# Side-chain replacements in a helical minibinder against ribose 5-phosphate isomerase B

The starting design is a 67-residue minibinder that lays its second and third helices against bacterial ribose 5-phosphate isomerase B.

Target sequence: MHKVVALGADHRGYPLKEFLKENLTKLGYRVIDVGTNKPESCDYPDFARAVARKVAGGEAEFGIVIDSAGIGSAIAANKVKGIRAGVCWDITTAEQIRLHNNANVMCLGADVIAPARALEMAKKFLSTRYEPNERYDRRLKKIEDIENLR

Starting sequence: SELYEELKSIAEKYGLEEEDFFARVRSSLAPIIYGLKQKRDKAKGDKEKVKIYSEAIKFLMKIYVVT

This is the structural model for those sequences.
Amino acid sequence: MHKVVALGADHRGYPLKEFLKENLTKLGYRVIDVGTNKPESCDYPDFARAVARKVAGGEAEFGIVIDSAGIGSAIAANKVKGIRAGVCWDITTAEQIRLHNNANVMCLGADVIAPARALEMAKKFLSTRYEPNERYDRRLKKIEDIENLR
Amino acid sequence: SELYEELKSIAEKYGLEEEDFFARVRSSLAPIIYGLKQKRDKAKGDKEKVKIYSEAIKFLMKIYVVT
């Protein structure tokens, strides 16, 4: 059984989101598309929050959010409790945020990442598992402690 | 692909950095594709318009995905 992935994008990321949805579905992932299904354009924090809530609430195991550079989406997603979002720009970063940071949301910049690379990044992100060890677990606990200060 | 090679040759002909040129093509296409999607959504119930917008989106996506 394949993992459940939430996808979201603003208007700048819409074509990339559609490309990823089509290809991930063909690969057997179940995609929850939180991107705009409305006639009006929405601001990227709305889609970042929607993806983050699907992940934090357990409806999706992972999320991918796309805006122009991916940066604002990561800022917004990280405001949701339980979310570890990272901006990725290549296959190495897409792998490393899983291996070392146990990220559950990946943020992409549609302006800077070619669609084929974004697909390979998504495949790598979704197929890489966290590698627990004392050092990584300790750092993740410290991140969790920061989050709990609020 | 043949489309990819045509786009690459345009960049070379005019001395443009390929990656920068492709990014410009994508950033120009994205709002157009989104606008066509919005028009298709508003045309719900008009099968001919939905078909026309869908074909236009499909064509532009072919360019988008190779850049």
């Amino acid at each position: 059984m394949h993992k459940v992935v939430a996808l979201g994008a603003d208007h700048r990321g819409y074509p990339l989101k559609e490309f990823l949805k089509e290809n991930l579905t063909k690969l057997g992932y179940r995609v929850i598309d939180v991107g705009t299904n409305k006639p009006e354009s929405c601001d990227y924090p709305d889609f970042a929050r929607a993806v983050a809530r699907k992940v934090a609430g357990g409806e999706a195991e992972f999320g991918i959010v796309i805006d122009s550079a991916g940066i604002g989406s990561a800022i917004a997603a990280n405001k949701v409790k339980g979310i570890r979002a990272g901006v990725c720009w290549d296959i190495t970063t897409a792998e490393q945020i899983r291996l070392h940071n146990n990220a559950n949301v990946m943020c992409l910049g549609a302006d800077v990442i070619a669609p084929a690379r974004a697909l390979e990044m998504a495949k790598k992100f979704l197929s890489t598992r966290y590698e627990p060890n004392e050092r990584y677990d300790r750092r993740l606990k410290k991140i969790e402690d920061i989050e709990n200060l609020r | 692909s043949e489309l990819y090679e045509e786009l690459k040759s345009i960049a070379e002909k005019y001395g443009l950095e390929e990656e920068d040129f492709f990014a410009r093509v994508r950033s120009s296409l994205a709002p157009i594709i989104y606008g066509l999607k919005q028009k298709r959504d508003k045309a719900k119930g008009d099968k001919e318009k939905v078909k026309i917008y869908s074909e236009a989106i499909k064509f532009l996506m072919k360019i988008y995905v190779v850049t």

The binder's A30, I33, M61 and Y64 gather around target P15. At one end of the site, binder Y34, K37 and Q38 meet target H11, Y14 and the loop from T36 to P39. At the other, binder R26, Y64 and V65 reach target L16, F19, A114 and P115.

All structures and outcomes here come from computation, and no affinity has been measured. Each trial is compared with the parent sequence, meaning the best design up to that point.

## Helices 2 and 3 along the target surface

Trial 1 makes the replacements Q38N+M61F+V65I+T67W, and the modelled interaction gets much weaker. No reliable binding pose emerges. In the parent sequence, binder M61 lies against target P15 and V65 against target F19, so a rigid ring and a larger branched side chain may fit poorly there.

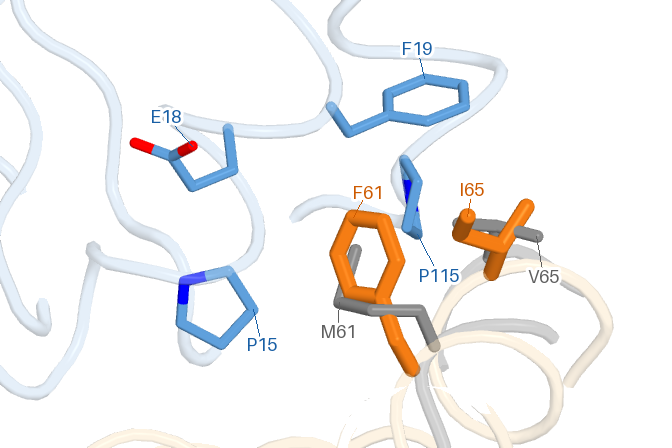
M61F and V65I near target P15, E18, F19 and P115, with old side chains gray, new ones orange and target residues blue. The close-ups each come from a single predicted structure, whose polar contacts are dashed; the description keeps to bonds found in a majority of the models.

With S27I+Y34W+Q38V+V65L in trial 2, the modelled interaction strengthens. Binder W34 keeps the tyrosine's contacts with target H11, Y14 and T36 and extends to target N37, K38, P39 and C42, suggesting that the broader indole covers this loop better. V38 trades a hydrogen bond to the backbone of target P39 for packing. I27 settles against target D111 and L65 reaches target P115, although Y64 leaves target L16. The credit cannot be divided, and all four replacements enter the parent sequence.

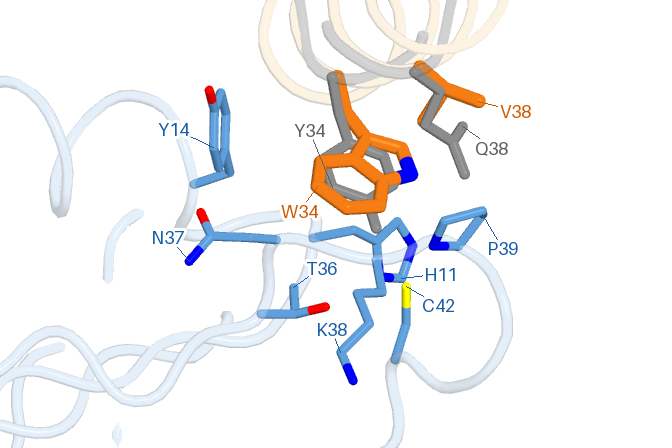
Y34W and Q38V beside target H11, Y14, the T36–P39 loop and C42.

Trial 3, K37W+V38Q+M61I+L65Q, weakens the modelled interaction sharply and leaves the binder's placement uncertain. Binder K37 had packed on target Y14 and hydrogen-bonded to the backbone of target N37, a dual role that a bulky indole may not reproduce. Q65 also offers a polar amide where leucine met target F19.

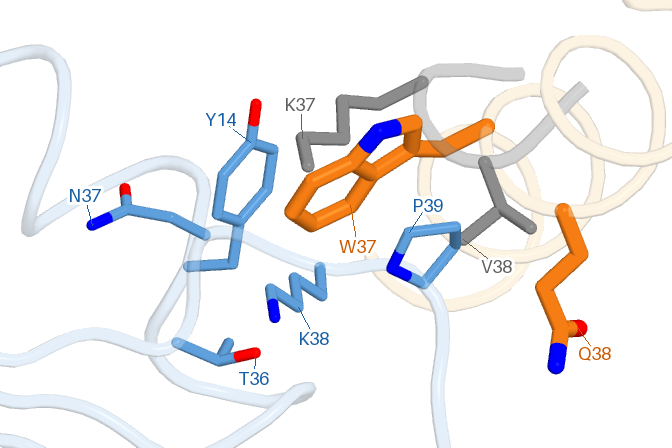
K37W and V38Q with target Y14 and the T36–P39 loop.

Y4E+R24K+A30Q, in trial 4, gives a stronger modelled interaction. Binder A30 had only packed on target R12 and P15. Glutamine still touches P15, reaches target A110, and hydrogen-bonds to target D111 and the backbone of target R12. An amide, able both to donate and to accept hydrogen bonds, suits such a polar spot. Binder Y64 also regains target L16 and bonds to its backbone, while R26 gains packing on target A114. Since positions 4 and 24 make no lasting target contact, Q30 is the likeliest cause, though it is not tested alone. All three replacements are carried forward.

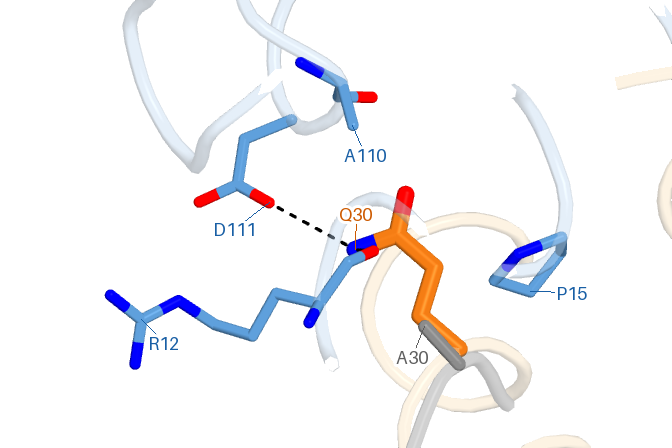
A30Q among target R12, P15, A110 and D111.

## Around target P15 and D111

In trial 5, R26F+I33L+M61L+Y64F makes the modelled interaction far weaker, with no dependable pose. Binder R26 had hydrogen-bonded to the backbone of target D111, and Y64 to that of target L16. Phenylalanine can form neither side-chain bond. Both aliphatic residues resting on target P15 change shape too, so the cause remains open.

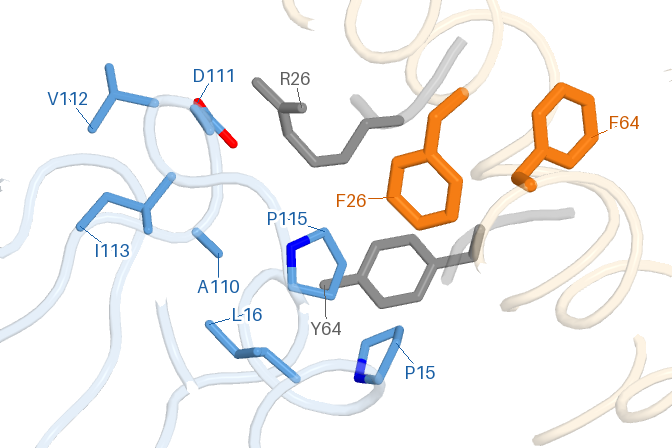
R26F and Y64F, overlaid on the parent pose, near target P15, L16, A110–I113 and P115.

Trial 6 introduces E4K+I27K+W34Y, and the modelled interaction drops steeply. The binder still docks. Its Y34 hydrogen-bonds to target T36 and the backbone of target K38, but gives up packing on target N37, K38, P39 and C42. K27 touches target D111 without forming a salt bridge, and the bonds from binder R26 and Y64 to the target backbone disappear. The tyrosine's new bonds evidently do not offset the combined losses.

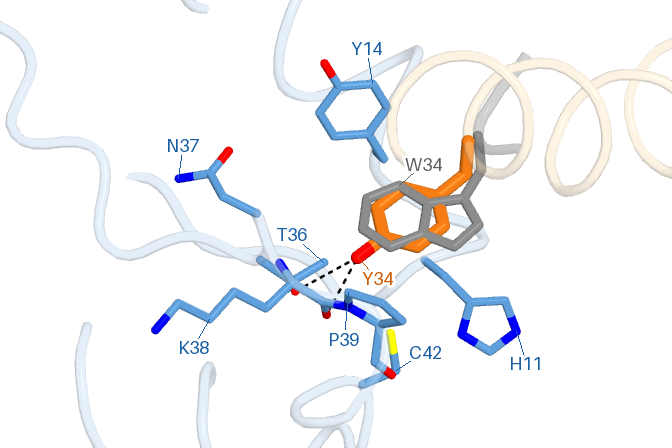
W34Y against target H11, Y14, the T36–P39 loop and C42.

A much weaker modelled interaction follows R26M+I33M+V38L+D41L in trial 7. The complex is too uncertain to read new contacts from it. Methionine might mimic the packing of binder R26 on target I113 and A114, but it lacks the guanidinium group for bonding to target D111.

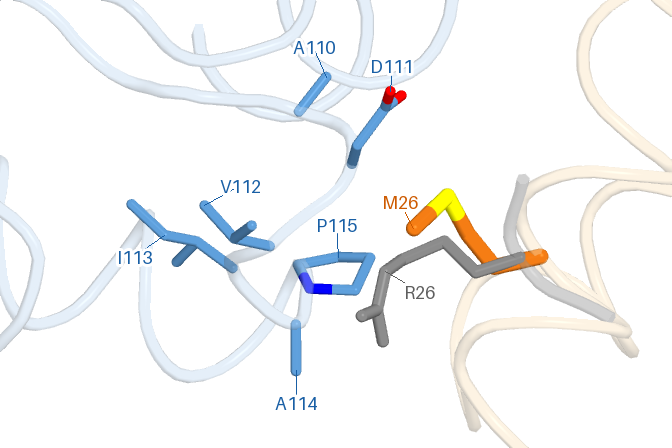
R26M, overlaid on the parent pose, beside target A110–P115.

Trial 8 combines Q30L+I33V+M61V+Y64F and greatly weakens the modelled interaction. No clear pose remains. Leucine cannot supply the hydrogen bonds of binder Q30, and the two shorter valines may leave target P15 poorly covered.

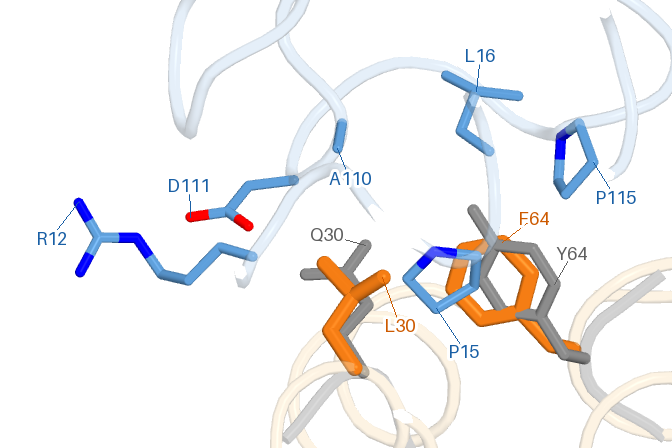
Q30L and Y64F, overlaid on the parent pose, with target R12, P15, L16, A110, D111 and P115.

## The pocket by target H11 and Y14

For R26Y+W34L+V38Y+Y64M, trial 9, the modelled interaction is far weaker, and the binder finds no convincing position. Leucine is probably too small to span target H11 through C42 as binder W34 does. A tyrosine at neighbouring position 38 does not rescue the design, which also loses the polar groups of R26 and Y64 in their original form.

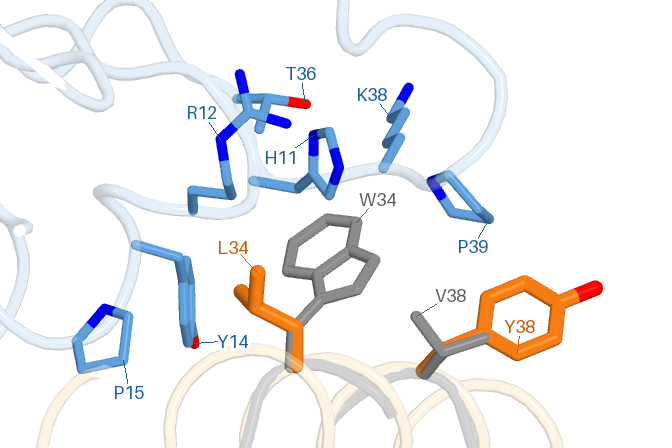
W34L and V38Y, overlaid on the parent pose, near target H11, R12, Y14, P15, T36, K38 and P39.

Trial 10 brings R26L+W34S+D41H+M61V, with a large weakening of the modelled interaction. The pose is unresolved. Serine removes nearly all the surface that binder W34 presents to the target, while L26 and V61 shorten side chains at two other contact sites.

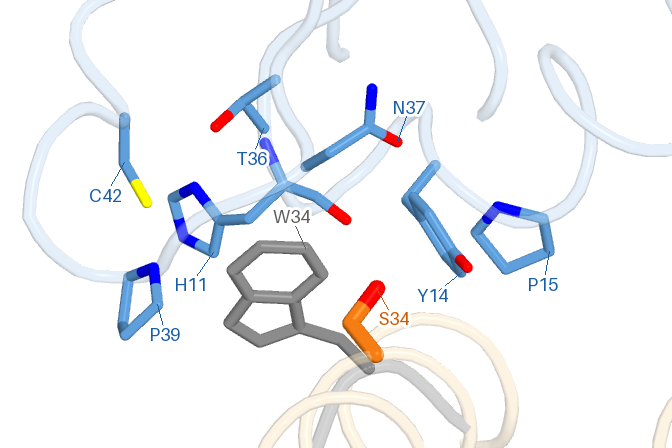
W34S, overlaid on the parent pose, with target H11, Y14, P15, T36, N37, P39 and C42.

Under I27V+Q30R+W34Y+Y64F in trial 11, the modelled interaction becomes much weaker. Tyrosine at binder position 34 has allowed docking before, so the absence of a trustworthy pose probably involves the other replacements. Arginine at position 30 could pair with target D111, but may be too long for the glutamine's space and brings positive charge near target R12.

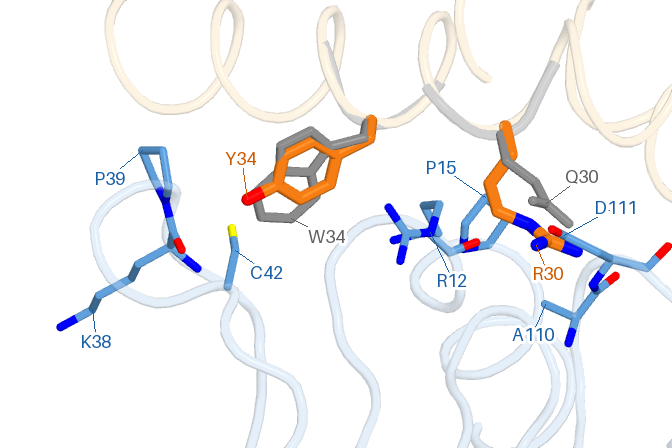
W34Y and Q30R, overlaid on the parent pose, near target R12, P15, K38, P39, C42, A110 and D111.

## The flanks at target N37, F19 and D111

Trial 12 tests I27V+K37D+Y64L+L65M, which weakens the modelled interaction severely. Its docking cannot be established. Aspartate lacks the reach and the donor group that binder K37 uses at target Y14 and N37, and L64 removes the ring lying on target P15, L16 and P115.

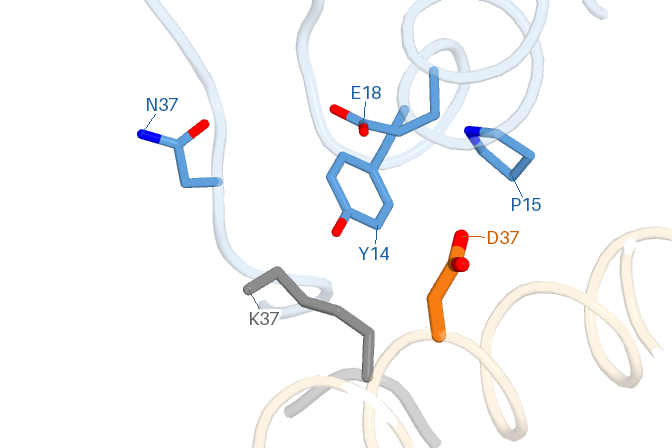
K37D beside target Y14, P15, E18 and N37.

R26K+Q30T+I33F+L65D, trial 13, also yields a far weaker modelled interaction, without a settled pose. Lysine keeps the charge of binder R26 but not its geometry, and threonine is probably too short to bridge target R12 and D111. D65 puts a charge where leucine met the nonpolar target F19.

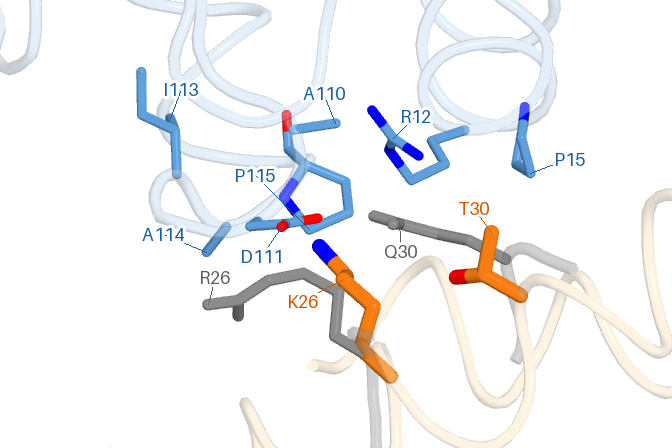
Q30T and R26K, overlaid on the parent pose, with target R12, P15, A110, D111 and I113–P115.

In trial 14, I27N+M61E+T67D causes a steep decline in the modelled interaction. No pose can be trusted. Binder position 27 permits docking with serine or lysine, and T67 only grazes the target in the starting design. Suspicion therefore falls on E61, whose carboxylate would be costly to bury against target P15.

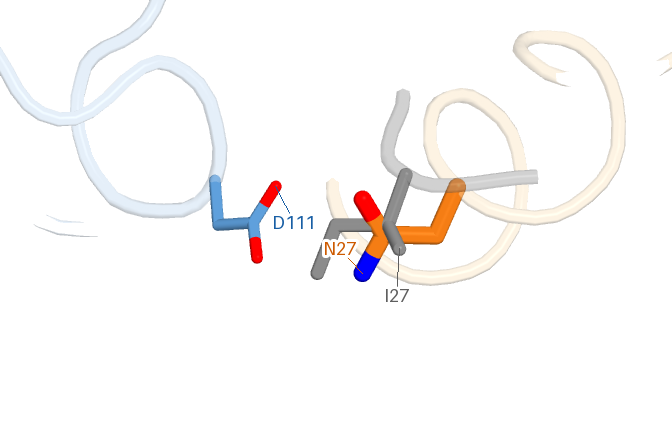
I27N, overlaid on the parent pose, next to target D111.

Trial 15 applies R26K+Q30L+K37M+D41S, and the modelled interaction is again much weaker. The binder's position is undetermined. L30 and M37 preserve hydrocarbon surface but cannot hydrogen-bond to target R12, D111 and N37 as their predecessors do, which suggests that packing alone is insufficient along helix 2.

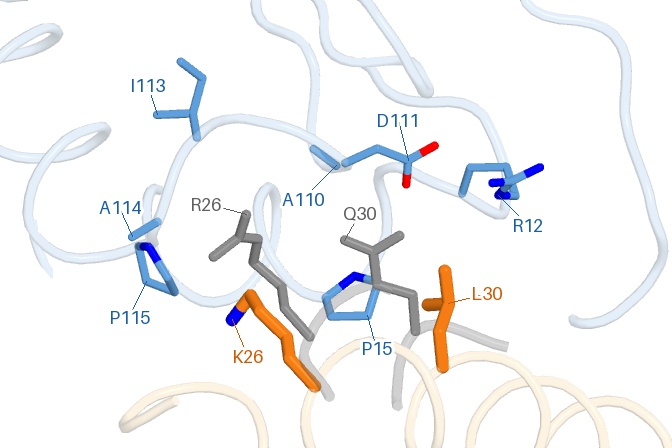
Q30L and R26K near target R12, P15, A110, D111 and I113–P115.

The modelled interaction weakens greatly with R26E+I27M+Q30E+K37F in trial 16. Although no credible pose is available to confirm it, repulsion is a plausible cause: both new glutamates replace hydrogen-bond partners of the acidic target D111.

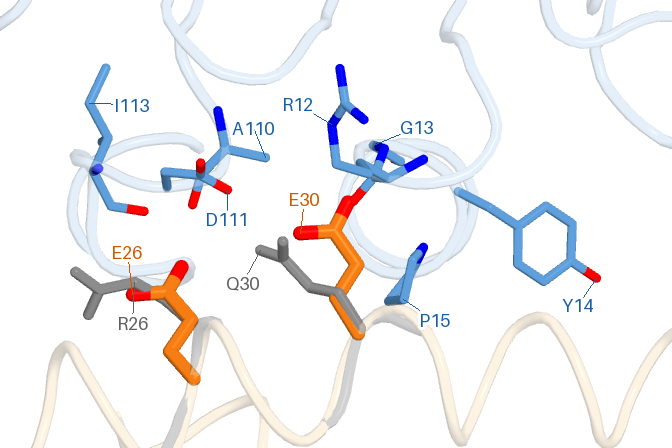
R26E and Q30E, overlaid on the parent pose, with target R12–P15, A110, D111 and I113.

## The middle of helix 2 and the surrounding scaffold

Trial 17, I27S+Q30G+W34Y, leaves the modelled interaction far weaker. The binder stays docked, but G30 only brushes target H11, R12 and P15, and the glutamine's hydrogen bonds are gone. Glycine may also destabilize the helix. Y34 bonds to target T36 and the backbone of target K38 while covering less of the loop, and Y64 loses its bond to target L16. New packing of binder P31 on target H11 and I33 on target Y14 does not compensate.

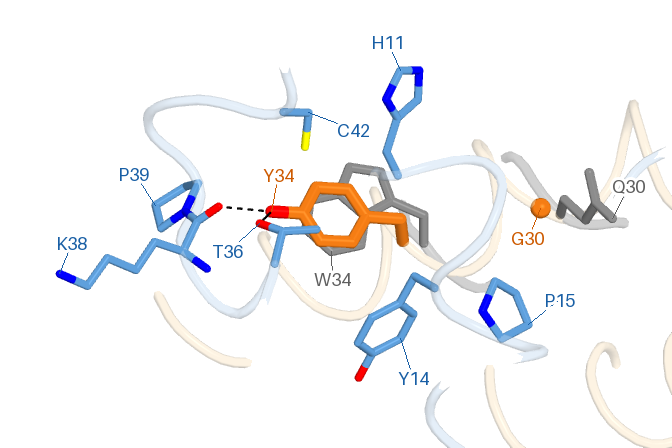
W34Y and Q30G near target H11, Y14, P15, T36, K38, P39 and C42.

With I27S+Q30G+W34F+T67V, trial 18 weakens the modelled interaction, though less drastically. G30 again makes little contact and Y64 again loses its hydrogen bond, but binder F34 touches the same target residues as tryptophan. Only positions 34 and 67 differ from the preceding trial, and V67 scarcely meets the target. This suggests that the pocket prefers a ring that packs along the loop to one that hydrogen-bonds with it.

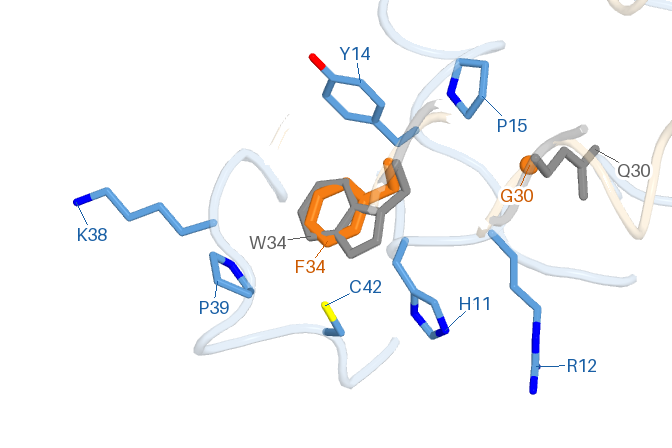
W34F and Q30G with target H11, R12, Y14, P15, K38, P39 and C42.

Trial 19 makes L3P+E6M+K42A+K47E, and the modelled interaction gets stronger. None of these binder positions touches the target consistently before or after, so the contacts do not explain the gain. An effect on the fold or overall charge is possible. All four replacements are kept.

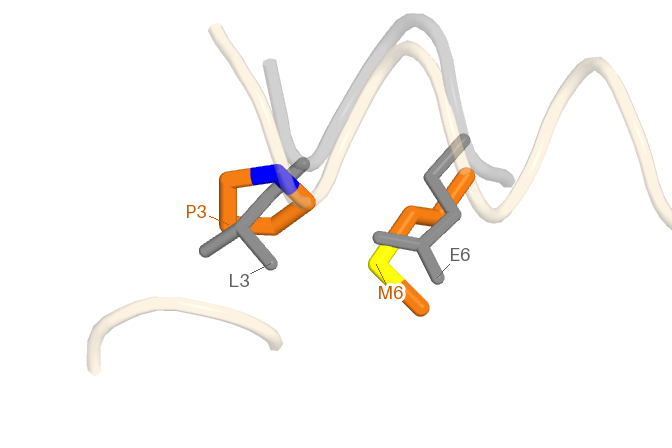
L3P and E6M, with no target residue close enough to be drawn.

## What the target wants from a binder

The best design comes from trial 19, and its modelled interaction is far stronger than that of the starting design, with a confidently predicted interface. It carries L3P+Y4E+E6M+R24K+S27I+A30Q+Y34W+Q38V+K42A+K47E+V65L.

Final sequence: SEPEEMLKSIAEKYGLEEEDFFAKVRISLQPIIWGLKVKRDAAKGDEEKVKIYSEAIKFLMKIYLVT

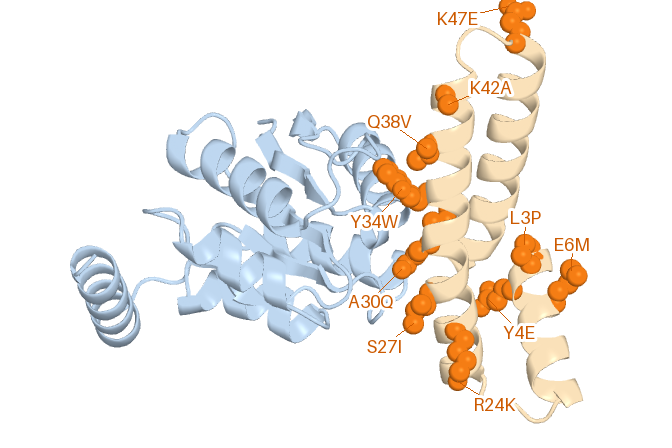
The whole final complex, with the target pale blue, the binder pale orange and side chains that differ from the start as orange spheres.

The predictions favor a broad aromatic residue at binder position 34, preferably tryptophan, against target H11, Y14, the T36–P39 loop and C42. They favor glutamine at position 30 to link target R12 and D111, with R26 and K37 bonding to the target backbone on either side. Binder I33, M61 and Y64 provide a largely nonpolar seat for target P15. The packing of Y64 appears more durable than its hydrogen bond, which the final design lacks. Aliphatic I27, V38 and L65 complete the edges at target D111, P39 and F19.

The predictions disfavor small side chains at binder position 34, glycine or hydrophobic substitutes for Q30, and acidic residues facing target D111, P15 or F19. Every variant that alters binder R26, I33, K37, M61 or Y64 loses its reliable pose, even when the replacement is conservative. Because those replacements always come in groups, these positions are best preserved, although none is shown to be individually essential.